# Shaping a minibinder for Bacillus subtilis YpsA

The target was the UPF0398 protein YpsA from Bacillus subtilis: MKVLAITGYKPFELGIFKQDDKALYYIKKAIKNRLIAFLDEGLEWILISGQLGVELWAAEAAYDLQEEYPDLKVAVITPFYEQEKNWKEPNKEQYEAVLAQADYEASLTHRPYESPLQFKQKNQFFIDKSDGLLLLYDPEKEGSPKYMLGTAEKRREQDGYPIYFITMDDLRVTVEEDSY

The starting design was a minibinder of 63 residues: MTKEEREKIIESVKEIAKTSDMPKLFNKFVKRLEKASDEEFENMILVLEDFYPDYLKERGANQ

Here is the predicted structure of the unmutated complex.
């Protein structure tokens, strides 16, 4: 696998309302552990859209790994121009820092926000152009990642496109392993 | 934040729940808002506003 699409919950879906929440350390650690396994199998690129939450945390995890894995690259492909325009400063600053370190940045639709169809176009593009999806999502905890999952499942039925989950149980295991 | 401002914001989030295809998520969010301290309430709304800014009344921002 060379290209991995990554998405997951928004911060409020996980009950995370502060950038210093202790949960963020464990979320990033769980993502790092999965990325290391993919890197050992030839991973070259992760794809994110710049969505607040898991996608930005995944980019931060990838940037930490680039010291040891300098060939790992991060592509940020946004659904439309200026998605961060009206965000509050903590989120806007995090987003801008993630983009500043990205190896590739582009806007998929080359337009400002016009309709929800741009998100659907982005989801389809990510599934079409990647070799697999890493999804921080638990089907027992319904949230917005269900839309990307639905798109990925259609491709899985067609050609066996791999979908990898980080669930709430996986996060709990990561916490317990660190408590030793 | 005034008590009246707090109550108005809670009603706006309830409106999101009514128009969402994930009402359980927003109903849980509302219940947590109703019990939150002033500091927690402000943090929760700061985060939610970036997903539902001026869209609290009109737009489906739940993609």
């Amino acid at each position: 696998m060379k290209v991995l699409a990554i998405t997951g919950y928004k911060p409020f879906e996980l009950g995370i309302f502060k950038q210093d929440d202790k949960a963020l350390y464990y979320i990033k650690k769980a993502i790092k552990n999965r990325l290391i396994a993919f890197l050992d199998e030839g991973l070259e690129w992760i794809l994110i859209s710049g969505q607040l939450g898991v996608e930005l945390w995944a980019a931060e995890a990838a940037y930490d790994l680039q010291e040891e894995y300098p060939d790992l690259k991060v592509a940020v492909i946004t659904p439309f121009y200026e998605q961060e325009k009206n965000w509050k400063e903590p989120n806007k600053e995090q987003y801008e820092a993630v983009l500043a370190q990205a190896d590739y940045e582009a806007s998929l639709t080359h337009r400002p926000y016009e309709s929800p169809l741009q998100f659907k176009q982005k989801n389809q593009f990510f599934i079409d152009k990647s070799d697999g999806l890493l999804l921080l999502y638990d089907p027992e905890k319904e949230g917005s990642p269900k839309y990307m999952l639905g798109t990925a499942e259609k491709r899985r039925e067609q050609d066996g496109y791999p979908i990898y989950f980080i669930t709430m149980d996986d996060l709990r295991v990561t916490v317990e392993e660190d408590s030793y | 934040m005034t008590k009246e401002e707090r109550e108005k914001i809670i009603e706006s989030v309830k409106e999101i729940a009514k128009t969402s295809d994930m009402p359980k998520l927003f109903n849980k969010f509302v219940k947590r808002l109703e019990k939150a301290s002033d500091e927690e309430f402000e943090n929760m709304i700061l985060v939610l506003e970036d997903f539902y800014p001026d869209y609290l009344k009109e737009r489906g921002a739940n993609q």

Let us begin at the site. Two aromatic residues of the target, F12 and F17, formed a greasy patch, which the binder covered with side chains from its second and third helices, including F26, F29, M44, V47, L48 and F51. Nearby, the binder's acidic E49 and D50 met a more polar stretch of the target at W87, K88 and N91. A binder loop carrying D21 and M22 reached the target's surface around S144, K146 and Y147.

All structures and outcomes here were computed rather than measured, with changes in binding reflecting how a model judged each predicted interface. Each round applied swaps to the best design so far, which we will call the incumbent.

## Round 1: Positions 22, 44, 48 and 62

Incorporating M to Q at position 22, M to Y at position 44, L to Y at position 48 and N to H at position 62 was predicted to reduce affinity sharply. The binder's M44 and L48 had rested against the target's F17 and F12, and its M22 against the region around target S144, while its N62 had no regular partner. The variant could not be placed reliably. Bulky, polar tyrosines may have crowded the aromatic patch, but no swap was tested alone. The starting design stayed.

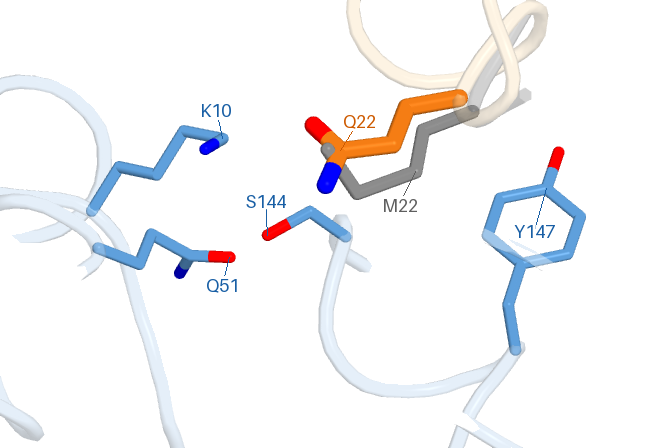
M to Q at position 22 near target K10, Q51, S144 and Y147, with the old binder laid onto the new pose, the old side chain gray, the new one orange and target residues blue. Throughout, dashed lines are the polar contacts of just the one model drawn; some don't hold up in repeat predictions, and the text doesn't count them.

## Round 2: Positions 30, 46, 53 and 57

Together, V to I at position 30, L to P at position 46, P to V at position 53 and K to R at position 57 probably improved binding, by a large predicted margin. The binder shifted on the target, and two previously idle positions in its third helix engaged. V53 met the target's N86, while R57 lay against the target's F80, Y113 and F119, with hydrogen bonds to the backbone of Q83 and, from its own backbone, to Y113.

Binder position 30 remained out of contact, and P46 only grazed the target's K88, where leucine had rested. Moving a proline toward the start of the helix might have helped the rest lie along the target, though the credit belonged to the group. All four swaps were carried forward.

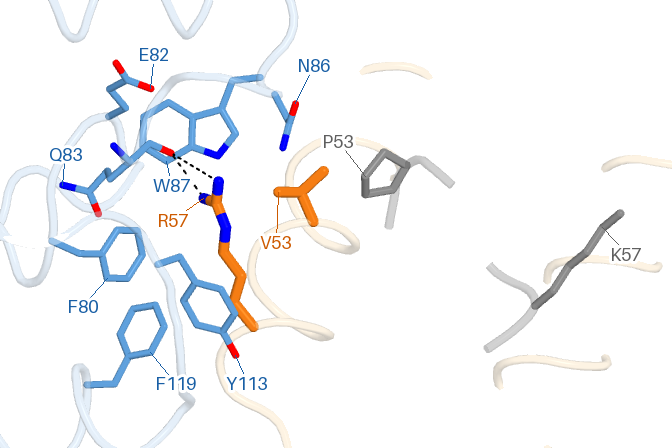
K to R at position 57 and P to V at position 53 near target F80, Q83, N86, Y113 and F119, with the old binder laid onto the new pose.

## Round 3: Positions 22, 50, 57 and 62

The combination of M to Y at position 22, D to I at position 50, R to F at position 57 and N to V at position 62 was likely a major setback. No trustworthy pose emerged. The binder's D50 had hydrogen bonded to the target's N91 and K88 backbone, which an isoleucine side chain cannot do, and phenylalanine could not supply arginine's bond to target Q83. Binder M22 and N62 had also touched the target, at S144 and Y147, so the cause remained open. The incumbent stood.

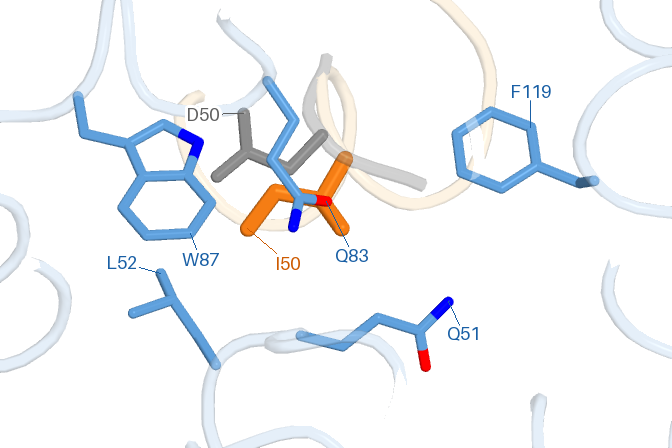
D to I at position 50 near target Q51, L52, Q83, W87 and F119, with the old binder laid onto the new pose.

## Round 4: Position 57

With R to K at position 57, predicted affinity for the target was roughly maintained. Lysine gave up the hydrogen bonds and the contact with target F80, yet still leaned on target Y113 and F119, while the binder gained contacts with the target's Q51 and K120. Arginine therefore seemed unnecessary for the gain in round 2. With nothing to choose between them, the incumbent kept R57.

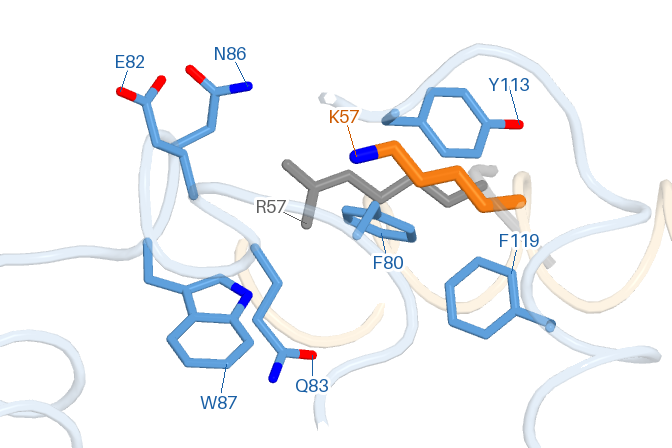
R to K at position 57 among target F80, Q83, Y113 and F119.

## Round 5: Positions 47 and 61

Against the incumbent, V to I at position 47 with A to D at position 61 came out better in the prediction. Like valine, the binder's I47 nestled among the target's P11, F12 and F17, and its extra carbon plausibly filled that hydrophobic space more fully. Binder position 61 lost its contact with target P116, and the binder's K28 no longer sat near the like charge of target K141. Neither swap was isolated, and both entered the new incumbent.

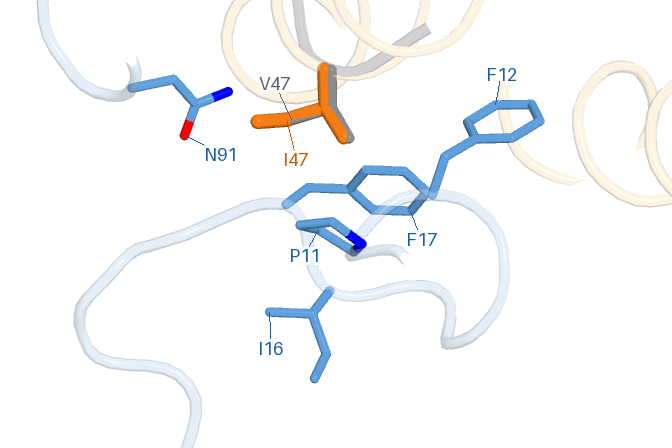
V to I at position 47 beside target P11, F12, I16, F17 and N91.

## Round 6: Positions 53 and 59

Incorporating V to N at position 53 and R to A at position 59 was expected to reduce affinity. In the incumbent, V53 lay against the target's N86 and W87, whereas asparagine merely brushed W87. Binder position 59 was marginal before and after. A polar amide may have suited the tryptophan ring less well, although contacts with target F12 and F17 also thinned. Neither swap was kept.

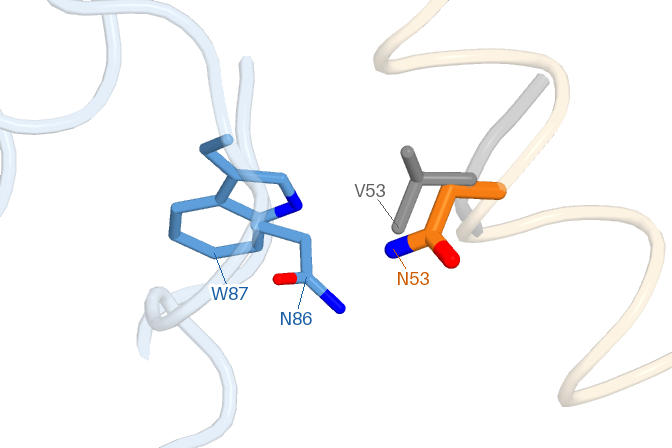
V to N at position 53 beside target N86 and W87.

## Round 7: Position 47

Swapping I to L at position 47 probably impaired binding, according to the model. Leucine held on to the target's F17 but lost P11 and F12, and the binder's second helix also shed contacts with the aromatic patch. Notice that these side chains are isomers. Shape was the likely issue, since isoleucine, like valine, branches right beside the backbone, and both had reached P11. I47 stayed.

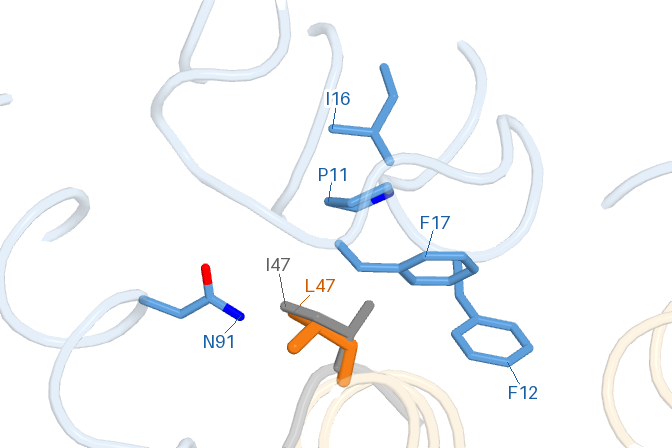
I to L at position 47 beside target P11, F12, I16, F17 and N91.

## Round 8: Positions 11 and 59

Pairing E to K at position 11 with R to Q at position 59 was likely a setback. Position 11, in the binder's first helix, had no lasting target contact either way, and position 59 only skimmed the surface. The binder's V53 slipped off target W87, but the contacts offered no clear explanation. The incumbent was unchanged.

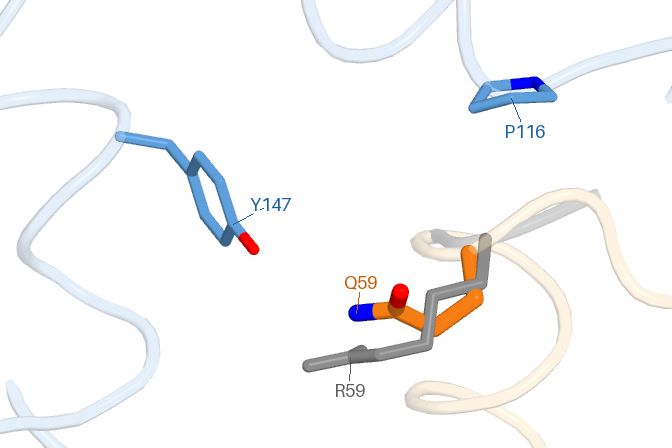
R to Q at position 59 near target P116 and Y147.

## Round 9: Position 58

After E to M at position 58, the variant's computed affinity decreased steeply. The binder's glutamate had formed a salt bridge with the target's K10 while resting on F119. Methionine kept the F119 contact and added target Y147, but had no charge to offer the lysine. Extra greasy contact apparently could not repay the lost ion pair, and E58 remained.

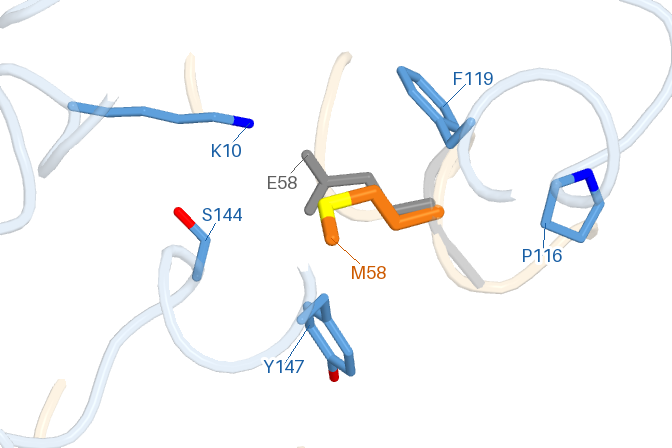
E to M at position 58 near target K10, P116, F119, S144 and Y147.

## Round 10: Position 51

Compared with the incumbent, F to G at position 51 was computed to be far worse. The binder's phenyl ring had fitted against the target's K10, F12 and E13, a surface that glycine hardly reached. The binder's E49 and V53 lost packing too. The swap probably left a hollow in the interface, and flexible glycine may also have loosened the helix. F51 was retained.

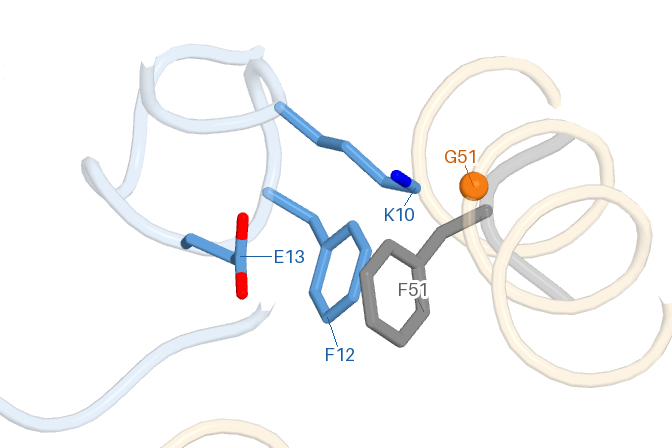
F to G at position 51 beside target K10, F12 and E13.

## Round 11: Position 57

Incorporating R to D at position 57 was predicted to reduce affinity greatly. Aspartate touched the target's Y113, P116 and F119 but no longer reached F80 or Q83, and the binder's V53 and D54 lost contacts around target N86 and W87. Since lysine had been tolerated, either the short side chain or the negative charge could have been responsible. The swap was dropped.

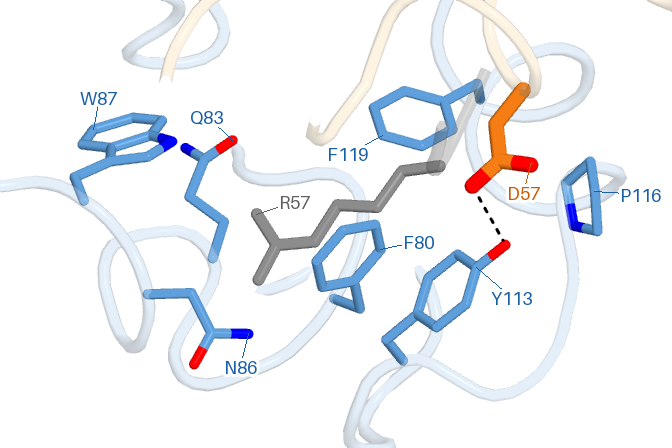
R to D at position 57 among target F80, Q83, Y113, P116 and F119.

## Round 12: Positions 26, 29, 48 and 58

Taken together, F to H at position 26, F to Y at position 29, L to V at position 48 and E to Y at position 58 probably impaired binding, with a large predicted loss. The binder's H26 let go of target F12, although V48 still touched it and Y29 added hydrogen bonds to the target backbone at F12 and G15. Binder Y58 forfeited the salt bridge to target K10. That echoed round 9 and could explain much of the damage, leaving the other swaps hard to judge. None was kept.

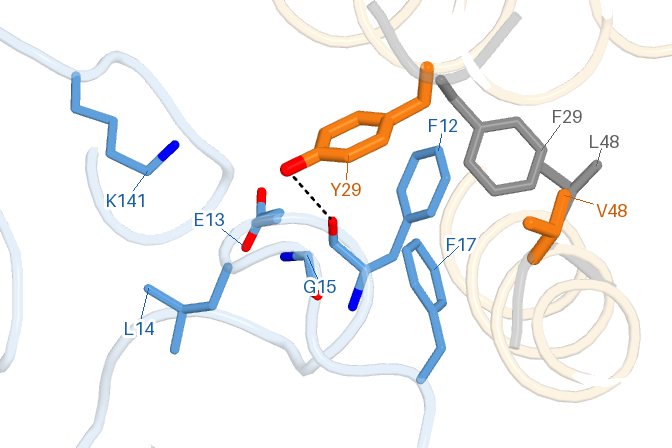
F to Y at position 29 and L to V at position 48 near target F12, E13, G15 and F17.

## Round 13: Positions 44 and 57

Combining M to E at position 44 with R to E at position 57 was likely a severe setback. The binder's placement became too uncertain to read new contacts. Its M44 had covered the target's F17, where burying a charge would presumably be costly, but the reversal of charge beside target Y113 and F119 was also a suspect. The incumbent held.

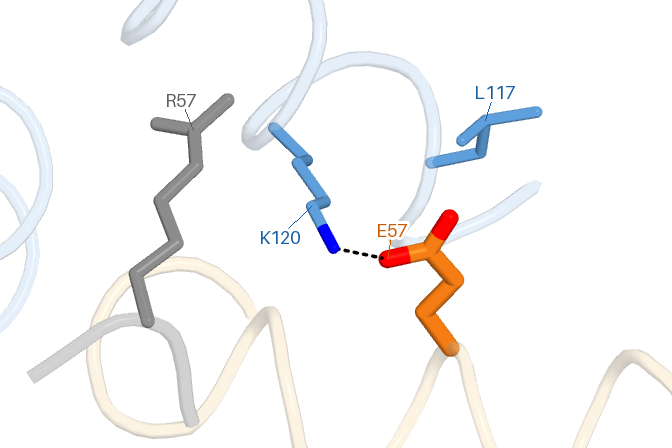
R to E at position 57 near target L117 and K120, with the old binder laid onto the new pose.

## Round 14: Positions 43 and 57

With N to D at position 43 and R to E at position 57, modelled affinity was about maintained. Binder position 43 stayed against the target's K18, while E57 lay along target Y113 and F119 and preserved the backbone hydrogen bond to Y113. The binder's D54 gained a salt bridge to target K10.

This suggested that length mattered more than charge at position 57, and pointed toward position 44 as the trouble in round 13. However, an acidic D43 beside the target's lysine might have masked a cost. The tie left the incumbent in place.

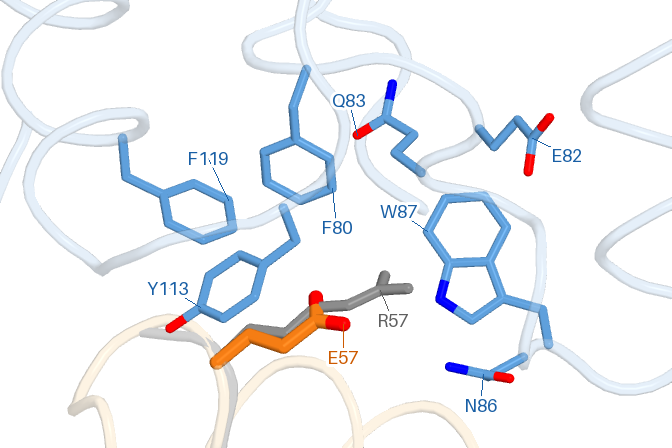
R to E at position 57 among target F80, Q83, Y113 and F119.

## Round 15: Positions 22 and 47

Set against the incumbent, M to T at position 22 with I to S at position 47 was predicted to be much worse. The binder's M22 had made only glancing contact, which threonine lost. Its small, polar S47 kept target F17 but surrendered P11 and F12, just as leucine had, making that swap the likelier cause. Both were discarded.

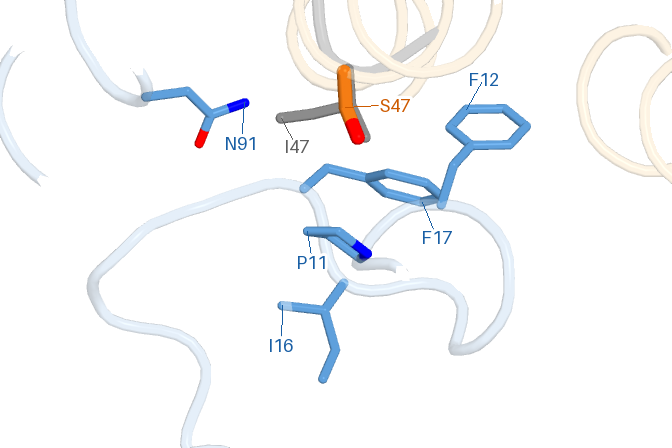
I to S at position 47 beside target P11, F12, I16, F17 and N91.

## Round 16: Position 61

Incorporating D to M at position 61 was predicted to boost affinity slightly. Neither residue, in the binder's terminal loop, touched the target consistently, so the contacts did not explain this small gain. The swap was carried forward.

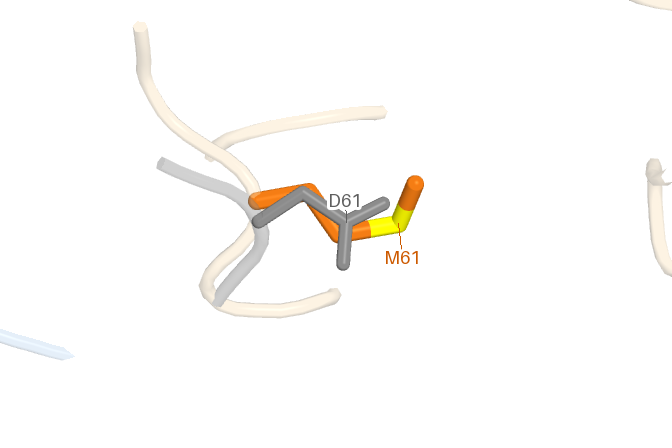
D to M at position 61, with no target residue near enough to be drawn.

## What the target wanted from a binder

The best design overall came from round 16: MTKEEREKIIESVKEIAKTSDMPKLFNKFIKRLEKASDEEFENMIPILEDFYVDYLRERGMNQ

It differed from the start by I30, P46, I47, V53, R57 and M61, and was predicted to bind far better, through a confidently modelled interface.

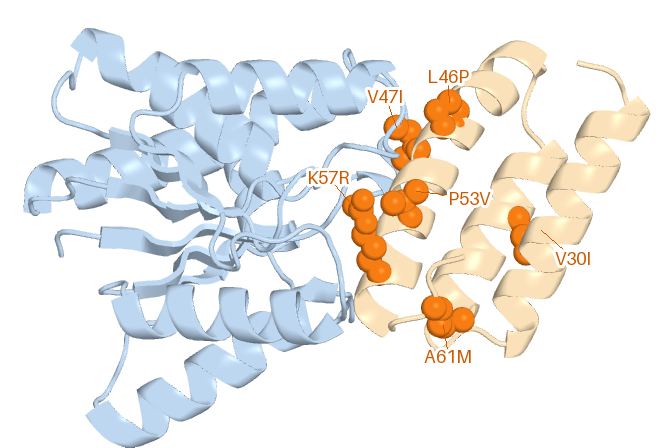
The whole final complex, with the target pale blue, the binder pale orange and side chains that differ from the start as orange spheres.

The predictions favored a close hydrophobic cover over the target's P11, F12 and F17, built from the binder's L25, F26, F29, M44, I47, L48 and F51. The clearest evidence supported isoleucine at position 47 and a large side chain such as phenylalanine at 51. Along the same binder helix, they favored glutamate at 58 to pair with target K10, and a long side chain at 57 to lie against target Y113 and F119. Less directly, they supported keeping the binder's D50 for its hydrogen bonds and V53 against target N86 and W87.

They disfavored shrinking or reshaping the central side chains, removing the acid at position 58, placing aspartate at 57 and, probably, introducing a charge at 44. Added polar contacts were no guarantee either: the binder's D21 repeatedly regained bonds to target K146 and Y147 in variants that fared worse. Above all, the predictions favored keeping the binder's third helix well seated along its length.